# Design review: a minibinder for an N-acetyltransferase domain-containing protein

The target was an N-acetyltransferase domain-containing protein from Gammaproteobacteria.

Target sequence: MHIRAYRDSDLPLLCQIFLRAVRETASRDYTPGQIAAWAQVDETRWRQKLADSIGLVAVVNSQPVGFITAIGTHIDLLFVSPDRARQGIGGALIEALCVQYPAQILTVDASITAKPCFTAHGFKVVAEQRVAARGEWFINYRMEKRVALR

Starting binder sequence: SIEDVFEDAEKLFAFLLSQGMRLRKVEGEEEDYYEREADLTLPETGERVHVEVYAKKVDDEHFNLVLEVRDSDGETYFYNVRVRRSDLNLVED

The two are predicted to dock like this:
């Protein structure tokens, strides 16, 4: 497994990783109505957003299996294929991203599902938040990490 | 490509050890953080690459490493590996 920069040609596969991760992994922590509201992607909007992001893609056997993105110092997306769940890929993506932000504070609004991975990698909860999306309410956690100096 | 030469972190780490890699402590950190950078030539291809190694202590016997490799075209690759302290050559300043 290695991690590389996001490429525009990755987008369709990353969208599928996102949809599967929400439907198959996050479904343990959320209601079916919440999953239906969350598991939607607009490829045009995602392509535009990712063009303005730092994006990293985890690759196993030449196949993308997970990704992380940040807009400025705010982590926007972290998803791993359900086929590769619990193999340390999420943590590897976090650590590779952190290396690119020496002496800075990274933030994230972590889902219930993602919170343990961020906690294990040095992020601390600073607030519990309640947000609405497409007629459903979600709890997420604002978390922060001060990245080491290089 | 780097991906073809180093398909996993263990191969890359073994190569770096063969090159006599020594890690220096990063000053001012609360935790044991070590780093090194080097320009190396890949023996398989002759390509010049830039390597950065970041090592963070996770317990008395282990470090987590992030290995960053930049190829001659400017593409960057990251590898993660957990290693034993005994596998590292750590230098205090």
């Amino acid at each position: 497994m290695h991690i590389r920069a996001y490429r525009d040609s990755d987008l369709p596969l990353l969208c599928q990783i996102f949809l599967r991760a929400v439907r198959e992994t996050a479904s343990r922590d959320y209601t079916p109505g919440q999953i239906a509201a969350w598991a939607q992607v607009d490829e045009t909007r995602w392509r535009q957003k990712l063009a303005d992001s730092i994006g990293l893609v985890a690759v196993v056997n030449s196949q993308p299996v997970g990704f992380i993105t940040a807009i400025g110092t705010h982590i926007d997306l972290l998803f791993v294929s359900p086929d590769r769940a619990r193999q340390g890929i999420g943590g590897a993506l976090i650590e590779a991203l952190c290396v690119q932000y020496p002496a800075q504070i990274l933030t994230v609004d972590a889902s219930i599902t993602a919170k343990p991975c961020f906690t294990a990698h040095g992020f601390k909860v600073v607030a519990e938040q309640r947000v609405a999306a497409r007629g459903e309410w979600f709890i997420n956690y604002r978390m922060e990490k001060r990245v080491a100096l290089r | 490509s780097i991906e073809d030469v180093f398909e996993d972190a263990e191969k890359l780490f073994a190569f770096l050890l063969s090159q006599g890699m020594r890690l220096r402590k990063v000053e001012g950190e609360e935790e044991d953080y070590y780093e090194r950078e080097a320009d190396l030539t890949l023996p398989e291809t002759g390509e010049r690459v830039h390597v950065e190694v970041y090592a963070k202590k996770v317990d008395d016997e282990h470090f987590n490493l992030v290995l960053e490799v930049r190829d001659s075209d400017g593409e960057t690759y990251f590898y993660n590996v957990r290693v034993r302290r005994s596998d590292l050559n750590l230098v205090e300043d």

Nothing was tested at the bench, so every structure and every change in binding here is a computed prediction.

## The binder's sheet and the target's N-terminal strand

Round 1 applied Tyr33Phe, Tyr54Asp and Tyr77Ile to the starting binder and was predicted to weaken binding greatly. The tyrosines had rested against the target, Tyr33 on Ala148, Tyr54 on Val99 and Arg150, and Tyr77 on Arg4. The variant could not be placed reliably, so its contacts were unknown, though a carboxylate beside target Val99 was plausibly costly. The starting binder remained the working design.

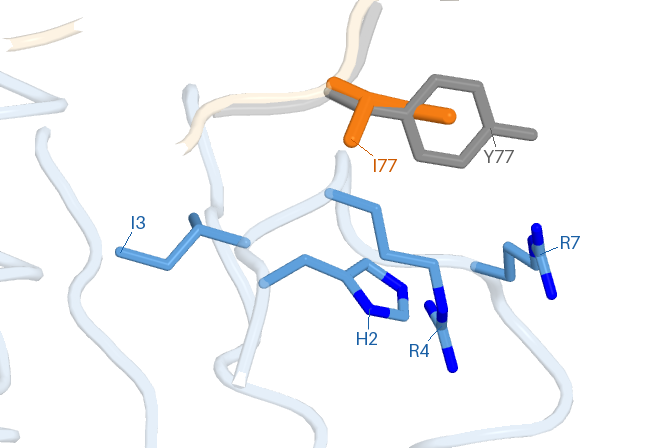
Binder Tyr77Ile near target His2, Ile3, Arg4 and Arg7, with the old side chain gray, the new one orange and target residues blue. Each close-up shows one of several predicted models, with close polar atoms joined by dashes; the text follows the consensus of the predictions, so the two can differ.

In round 2, Phe78Trp improved the modelled interface. Both residues, on the binder's fifth strand, formed a backbone hydrogen bond with target Ile3 and touched Ile3, Ala96 and Gln100. Tryptophan gave up target Val99 but reached Arg4 and Leu56, suggesting that its larger ring better filled the space between the target's strands and helix. Trp78 was carried forward.

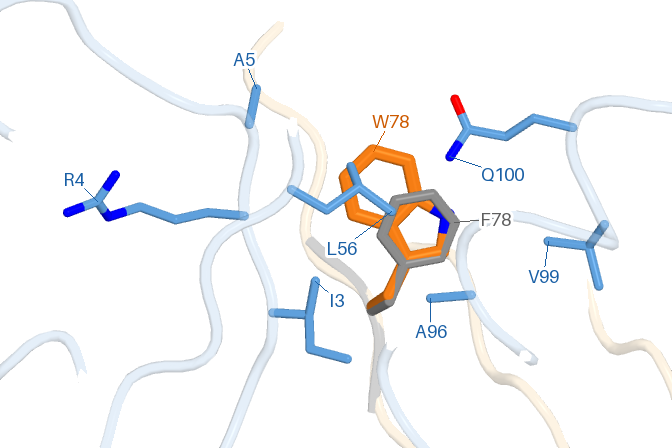
Binder Phe78Trp among target Ile3, Arg4, Leu56, Ala96, Val99 and Gln100.

Round 3 paired Lys25Arg with Glu68Ile, which the calculation disfavored. Binder position 25 had no lasting target contact with either side chain. Glu68 had only grazed target Val99 and Gln100, whereas isoleucine settled against Val99. That added nonpolar contact did not explain the decline, and the pair was dropped.

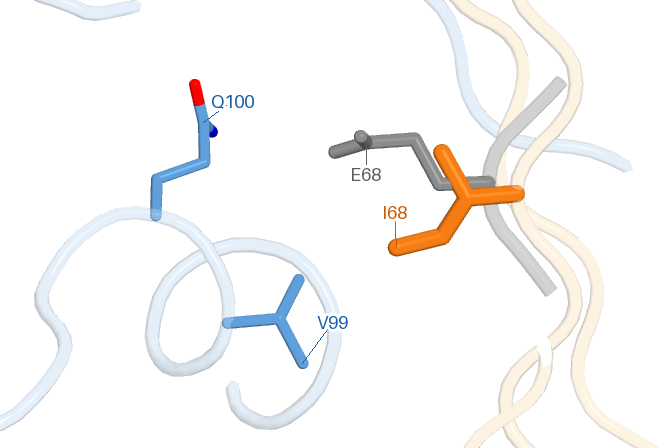
Binder Glu68Ile beside target Val99 and Gln100.

Glu3Asn, Tyr54Asp and Trp78Leu gave a far poorer predicted binder in round 4 and were discarded. No dependable pose emerged. Previously, binder Glu3 had hydrogen-bonded to target His2, Tyr54 to target Arg150, and Trp78 had covered a patch that leucine probably could not span. Tyr54Asp had now appeared in two severe losses, though never alone.

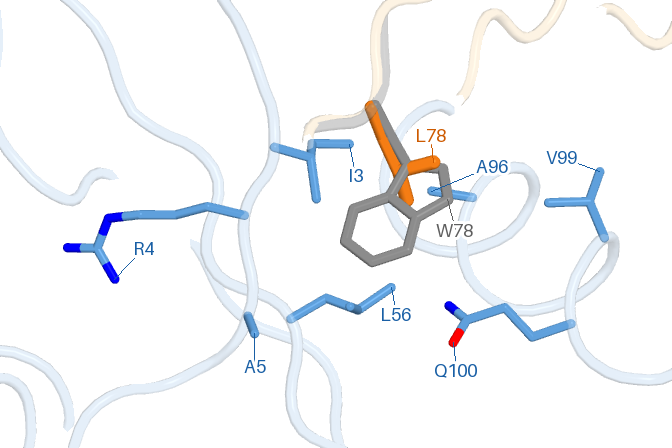
Binder Trp78Leu, laid onto the earlier design's pose, near target Ile3, Arg4, Leu56, Ala96 and Gln100.

## The target's helix and chain ends

Round 5 introduced Glu29Gln and Val66Ser, a pair predicted to be harmful. Binder Glu29 had touched target Ala148 and Leu149 and hydrogen-bonded to the latter's backbone, while Val66 lay against Glu95 and Val99 of the target helix. Neither new residue held a contact, serine perhaps being too small and polar for that surface. Salt bridges gained elsewhere, to target Arg7 and Arg150, did not compensate, and the working design stood.

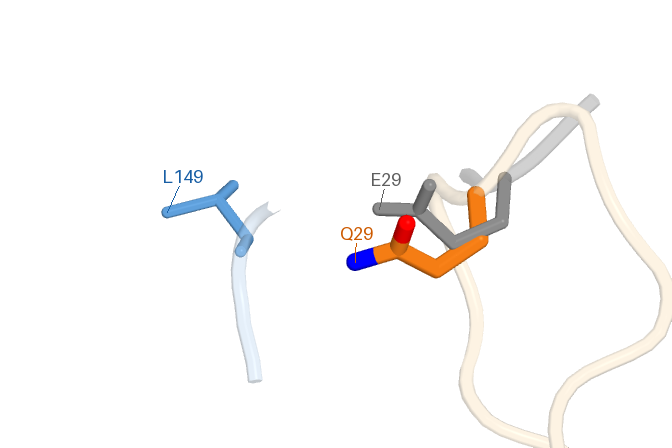
Binder Glu29Gln near target Leu149, with the old binder laid onto the new pose.

With Glu52Asp and Tyr79Gln in round 6, the modelled interface deteriorated. Binder position 52 lost its salt bridge to target Arg150, probably because aspartate has a shorter reach. Gln79 still lay against target His2, but without an aromatic face to offer it. Either change could have been responsible, and neither was kept.

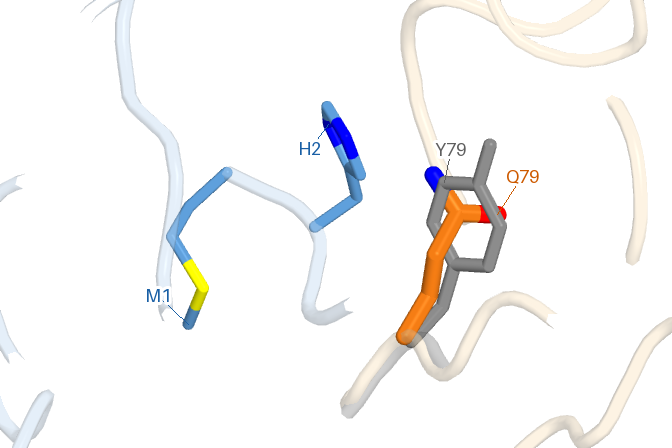
Binder Tyr79Gln beside target Met1 and His2.

Round 7 combined Tyr54Ile, Tyr79Thr and Asn80Val and was predicted to weaken binding. Binder Ile54 still touched target Val99 and Arg150 but lacked tyrosine's hydrogen bond. Thr79 exchanged contact with target His2 for a hydrogen bond to the Met1 backbone, and Val80 reached target Glu95 as well as Ala92. Binder Glu3 and Glu29 also lost hydrogen bonds, while Tyr33 gained one. The individual effects could not be separated, and the set was dropped.

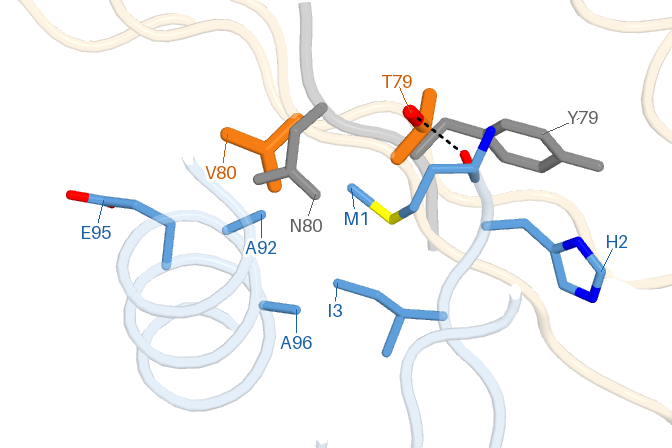
Binder Asn80Val and Tyr79Thr near target Met1, His2, Ala92 and Glu95.

Glu7Gln, in round 8, was predicted to be harmless but no help. Both versions of this binder loop residue merely brushed target Met1, so its charge seemed to matter little. Glu7 stayed.

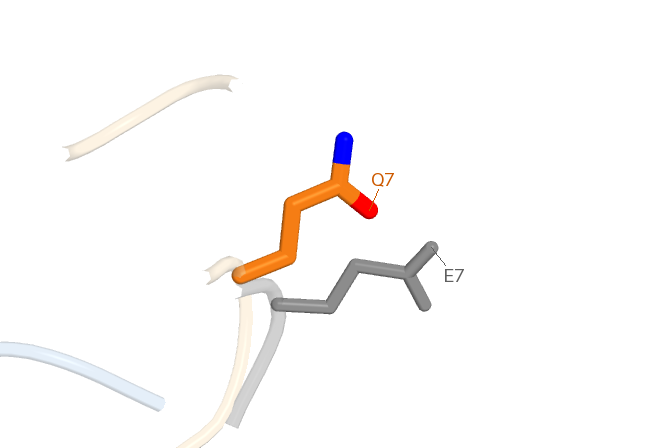
Binder Glu7Gln, with no target residue near enough to draw.

Round 9 tried Ala14Leu, Trp78Phe and Asn80Lys, and the calculation strongly disfavored them. The variant had no trustworthy placement and was set aside. Ala14, in the binder's helix, had made no steady contact, and phenylalanine at 78 had been tolerated in the starting binder. Suspicion therefore fell on a long, charged lysine facing target Ala92, or on leucine disturbing the binder's own fold.

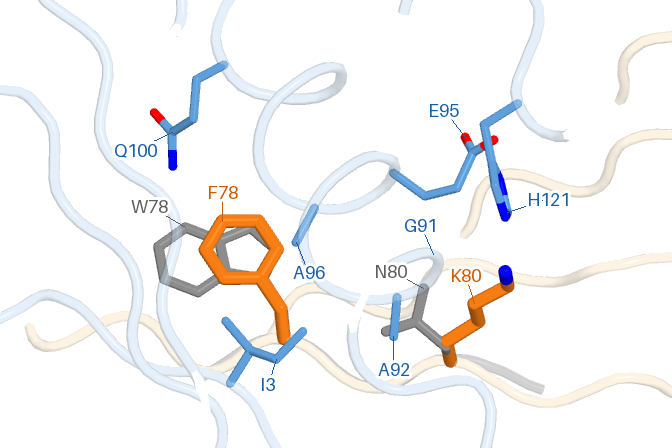
Binder Trp78Phe and Asn80Lys near target Ile3, Ala92, Glu95, Ala96 and Gln100.

Tyr33Met, Tyr54His and Ala55Gly left predicted binding about the same in round 10. Binder Met33 maintained contact with target Ala148, and His54 with target Val99 and Arg150, although the hydrogen bond to Arg150 disappeared. Position 55 stayed out of contact. Neither tyrosine seemed essential when other sizeable side chains covered the same surfaces, but the replacements were not adopted.

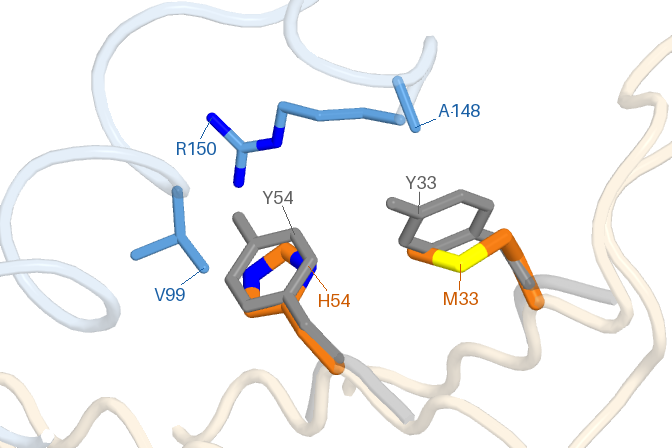
Binder Tyr54His and Tyr33Met beside target Val99, Ala148 and Arg150.

In round 11, Arg22Glu with Asn80Val was predicted to strengthen binding greatly, and both entered the working design. Binder loop position 22 had no steady contact before or after. Val80 met target Ala92 as asparagine had, plausibly offering a better nonpolar match to its methyl group. Elsewhere, binder Glu7 gained a backbone hydrogen bond with target Met1, and Tyr33 engaged target Leu149 and the Arg150 backbone, while Glu29 and Glu52 released Leu149 and Arg150 respectively. Since Val80 had also been part of the poorer round 7 variant and Glu22 was not tried alone, the credit belonged to the pair.

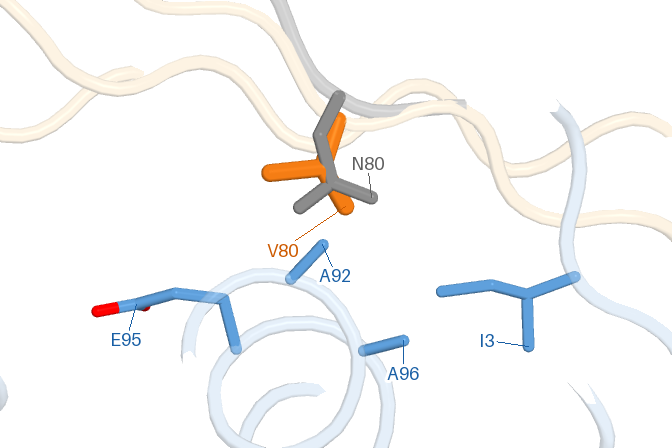
Binder Asn80Val near target Ile3, Ala92, Glu95 and Ala96.

## The binder's acidic loop and third strand

Round 12 brought Glu31Gln, Leu42Ile and Lys56Arg, which together were predicted to be helpful. Binder Arg56 formed a salt bridge with target Glu95, although, like lysine, it sat near the positive charge of target Lys145. Gln31 drew back from target Ala148, and position 42 remained out of contact. Binder Val80 also reached Glu95, while Tyr77 left target Arg4. All three replacements were carried forward.

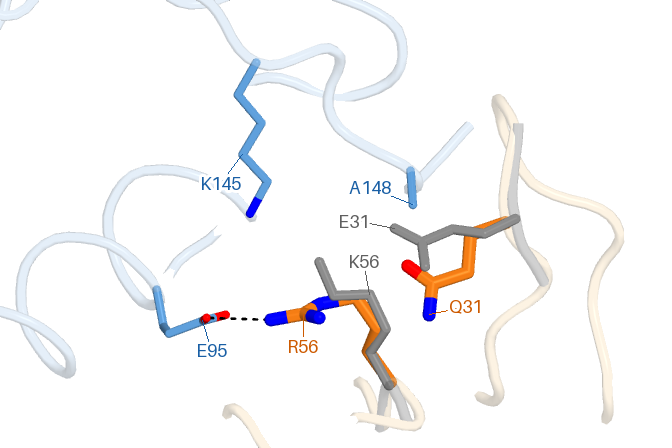
Binder Lys56Arg and Glu31Gln near target Glu95, Lys145 and Ala148.

Arg56Met, in round 13, was essentially neutral in the calculation. Methionine only skimmed target Glu95 and Leu149, removing both the salt bridge and the like-charge approach to Lys145, while binder Asn64 gained a hydrogen bond to Glu95. These effects may have cancelled, which cautioned against attributing the previous gain to the salt bridge alone. Arg56 was retained.

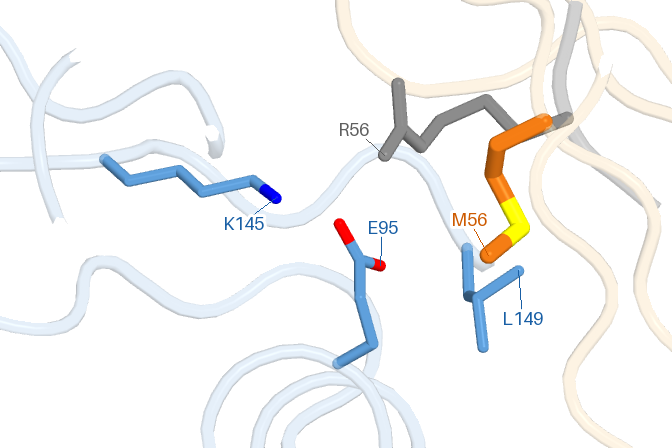
Binder Arg56Met beside target Glu95, Lys145 and Leu149.

Round 14, with Asp8Ala, Glu27Asp and Gln31Leu, produced a poorer predicted binder and was not kept. Binder position 8 stayed at the fringe of target Met1, position 27 lost its backbone hydrogen bond to target Arg150, and position 31 lost its faint contact with Ala148. Nearby, binder Glu29 lost its contact with target Arg146 and its backbone bond to Ala148. The loop may have shifted, at a cost that new Arg150 contacts from binder Glu52 and Tyr54 did not repay.

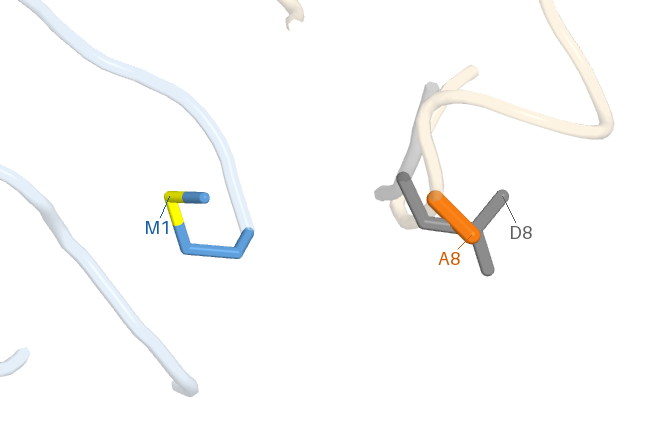
Binder Asp8Ala near target Met1.

Glu29Tyr alone was predicted to weaken binding in round 15. The binder's glutamate had nestled against target Ala103, Arg146 and Ala148, pairing backbones with Ala148. Tyrosine touched only Ala148 and Leu149 and lost that hydrogen bond, while binder Tyr33 lost its hold on the target's tail. The bulky, neutral ring apparently suited this arginine-bearing stretch less well, and Glu29 stayed.

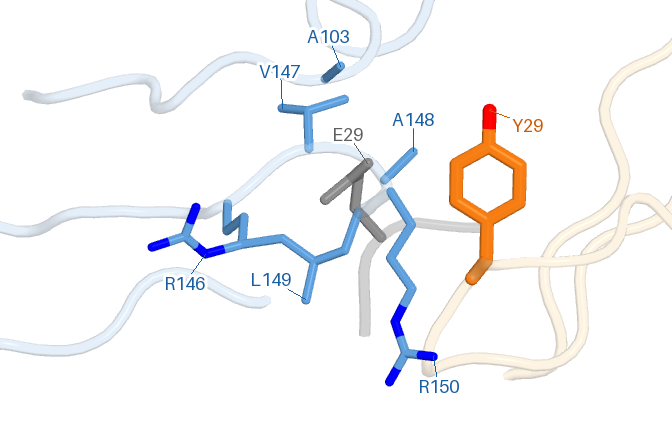
Binder Glu29Tyr near target Ala103 and the stretch from Arg146 to Arg150.

In round 16, Glu29Ala, Glu30Asp and Trp78Phe made the modelled interface deteriorate. Binder Ala29 scarcely reached target Ala148 and Leu149, and Asp30 kept the salt bridge to target Arg146 but lost its close packing there. Phe78 regained target Val99 at the expense of Arg4. The smaller side chains may each have cost something, consistent with rounds 2 and 15, and none was adopted.

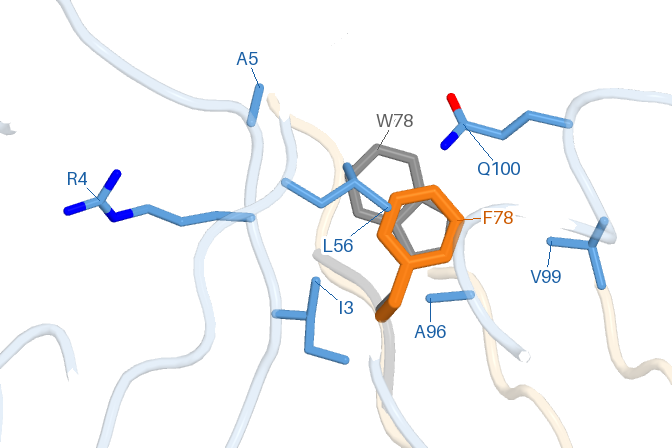
Binder Trp78Phe among target Ile3, Arg4, Leu56, Ala96, Val99 and Gln100.

## The interface as a whole

The best design was the one from round 12, a far better predicted binder than the start, with a confidently modelled interface. It carried Arg22Glu, Glu31Gln, Leu42Ile, Lys56Arg, Phe78Trp and Asn80Val.

Final binder sequence: SIEDVFEDAEKLFAFLLSQGMELRKVEGEEQDYYEREADLTIPETGERVHVEVYARKVDDEHFNLVLEVRDSDGETYWYVVRVRRSDLNLVED

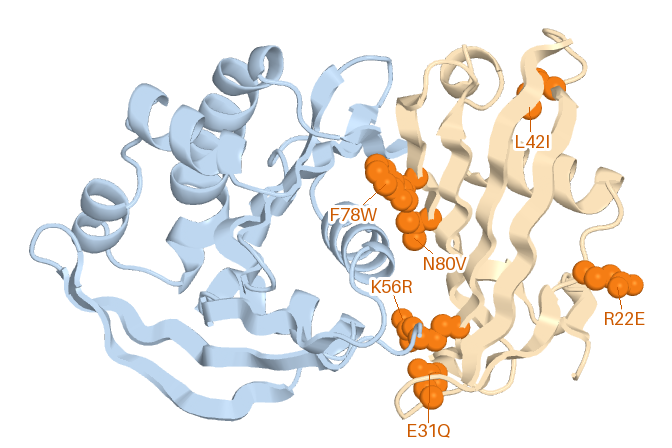
The whole final complex, with the target pale blue, the binder pale orange and side chains that differ from the start as orange spheres.

The predictions favored a binder strand hydrogen-bonded to the backbone of target Ile3, with tryptophan at position 78 spanning the target's strands and helix, the only gain traced to a single replacement. Binder Glu3, Tyr77 and Tyr79 flanked target His2. Against target Ala92, Glu95 and Val99, the favored designs placed compact nonpolar valines at 66 and 80, the latter gained together with Glu22, and a ring at 54, either tyrosine or histidine. Position 56 accepted arginine or methionine. Along target Arg146 to Arg150, the calculation preferred glutamates at binder positions 27, 29 and 30, supported by a sizeable side chain at 33.

The predictions disfavored tyrosine at 29 and smaller side chains at 78. Aspartate at 54, lysine at 80, serine at 66, nonaromatic residues at 79 and shortened acidic side chains facing the tail also looked worth avoiding, although each was seen only alongside other replacements.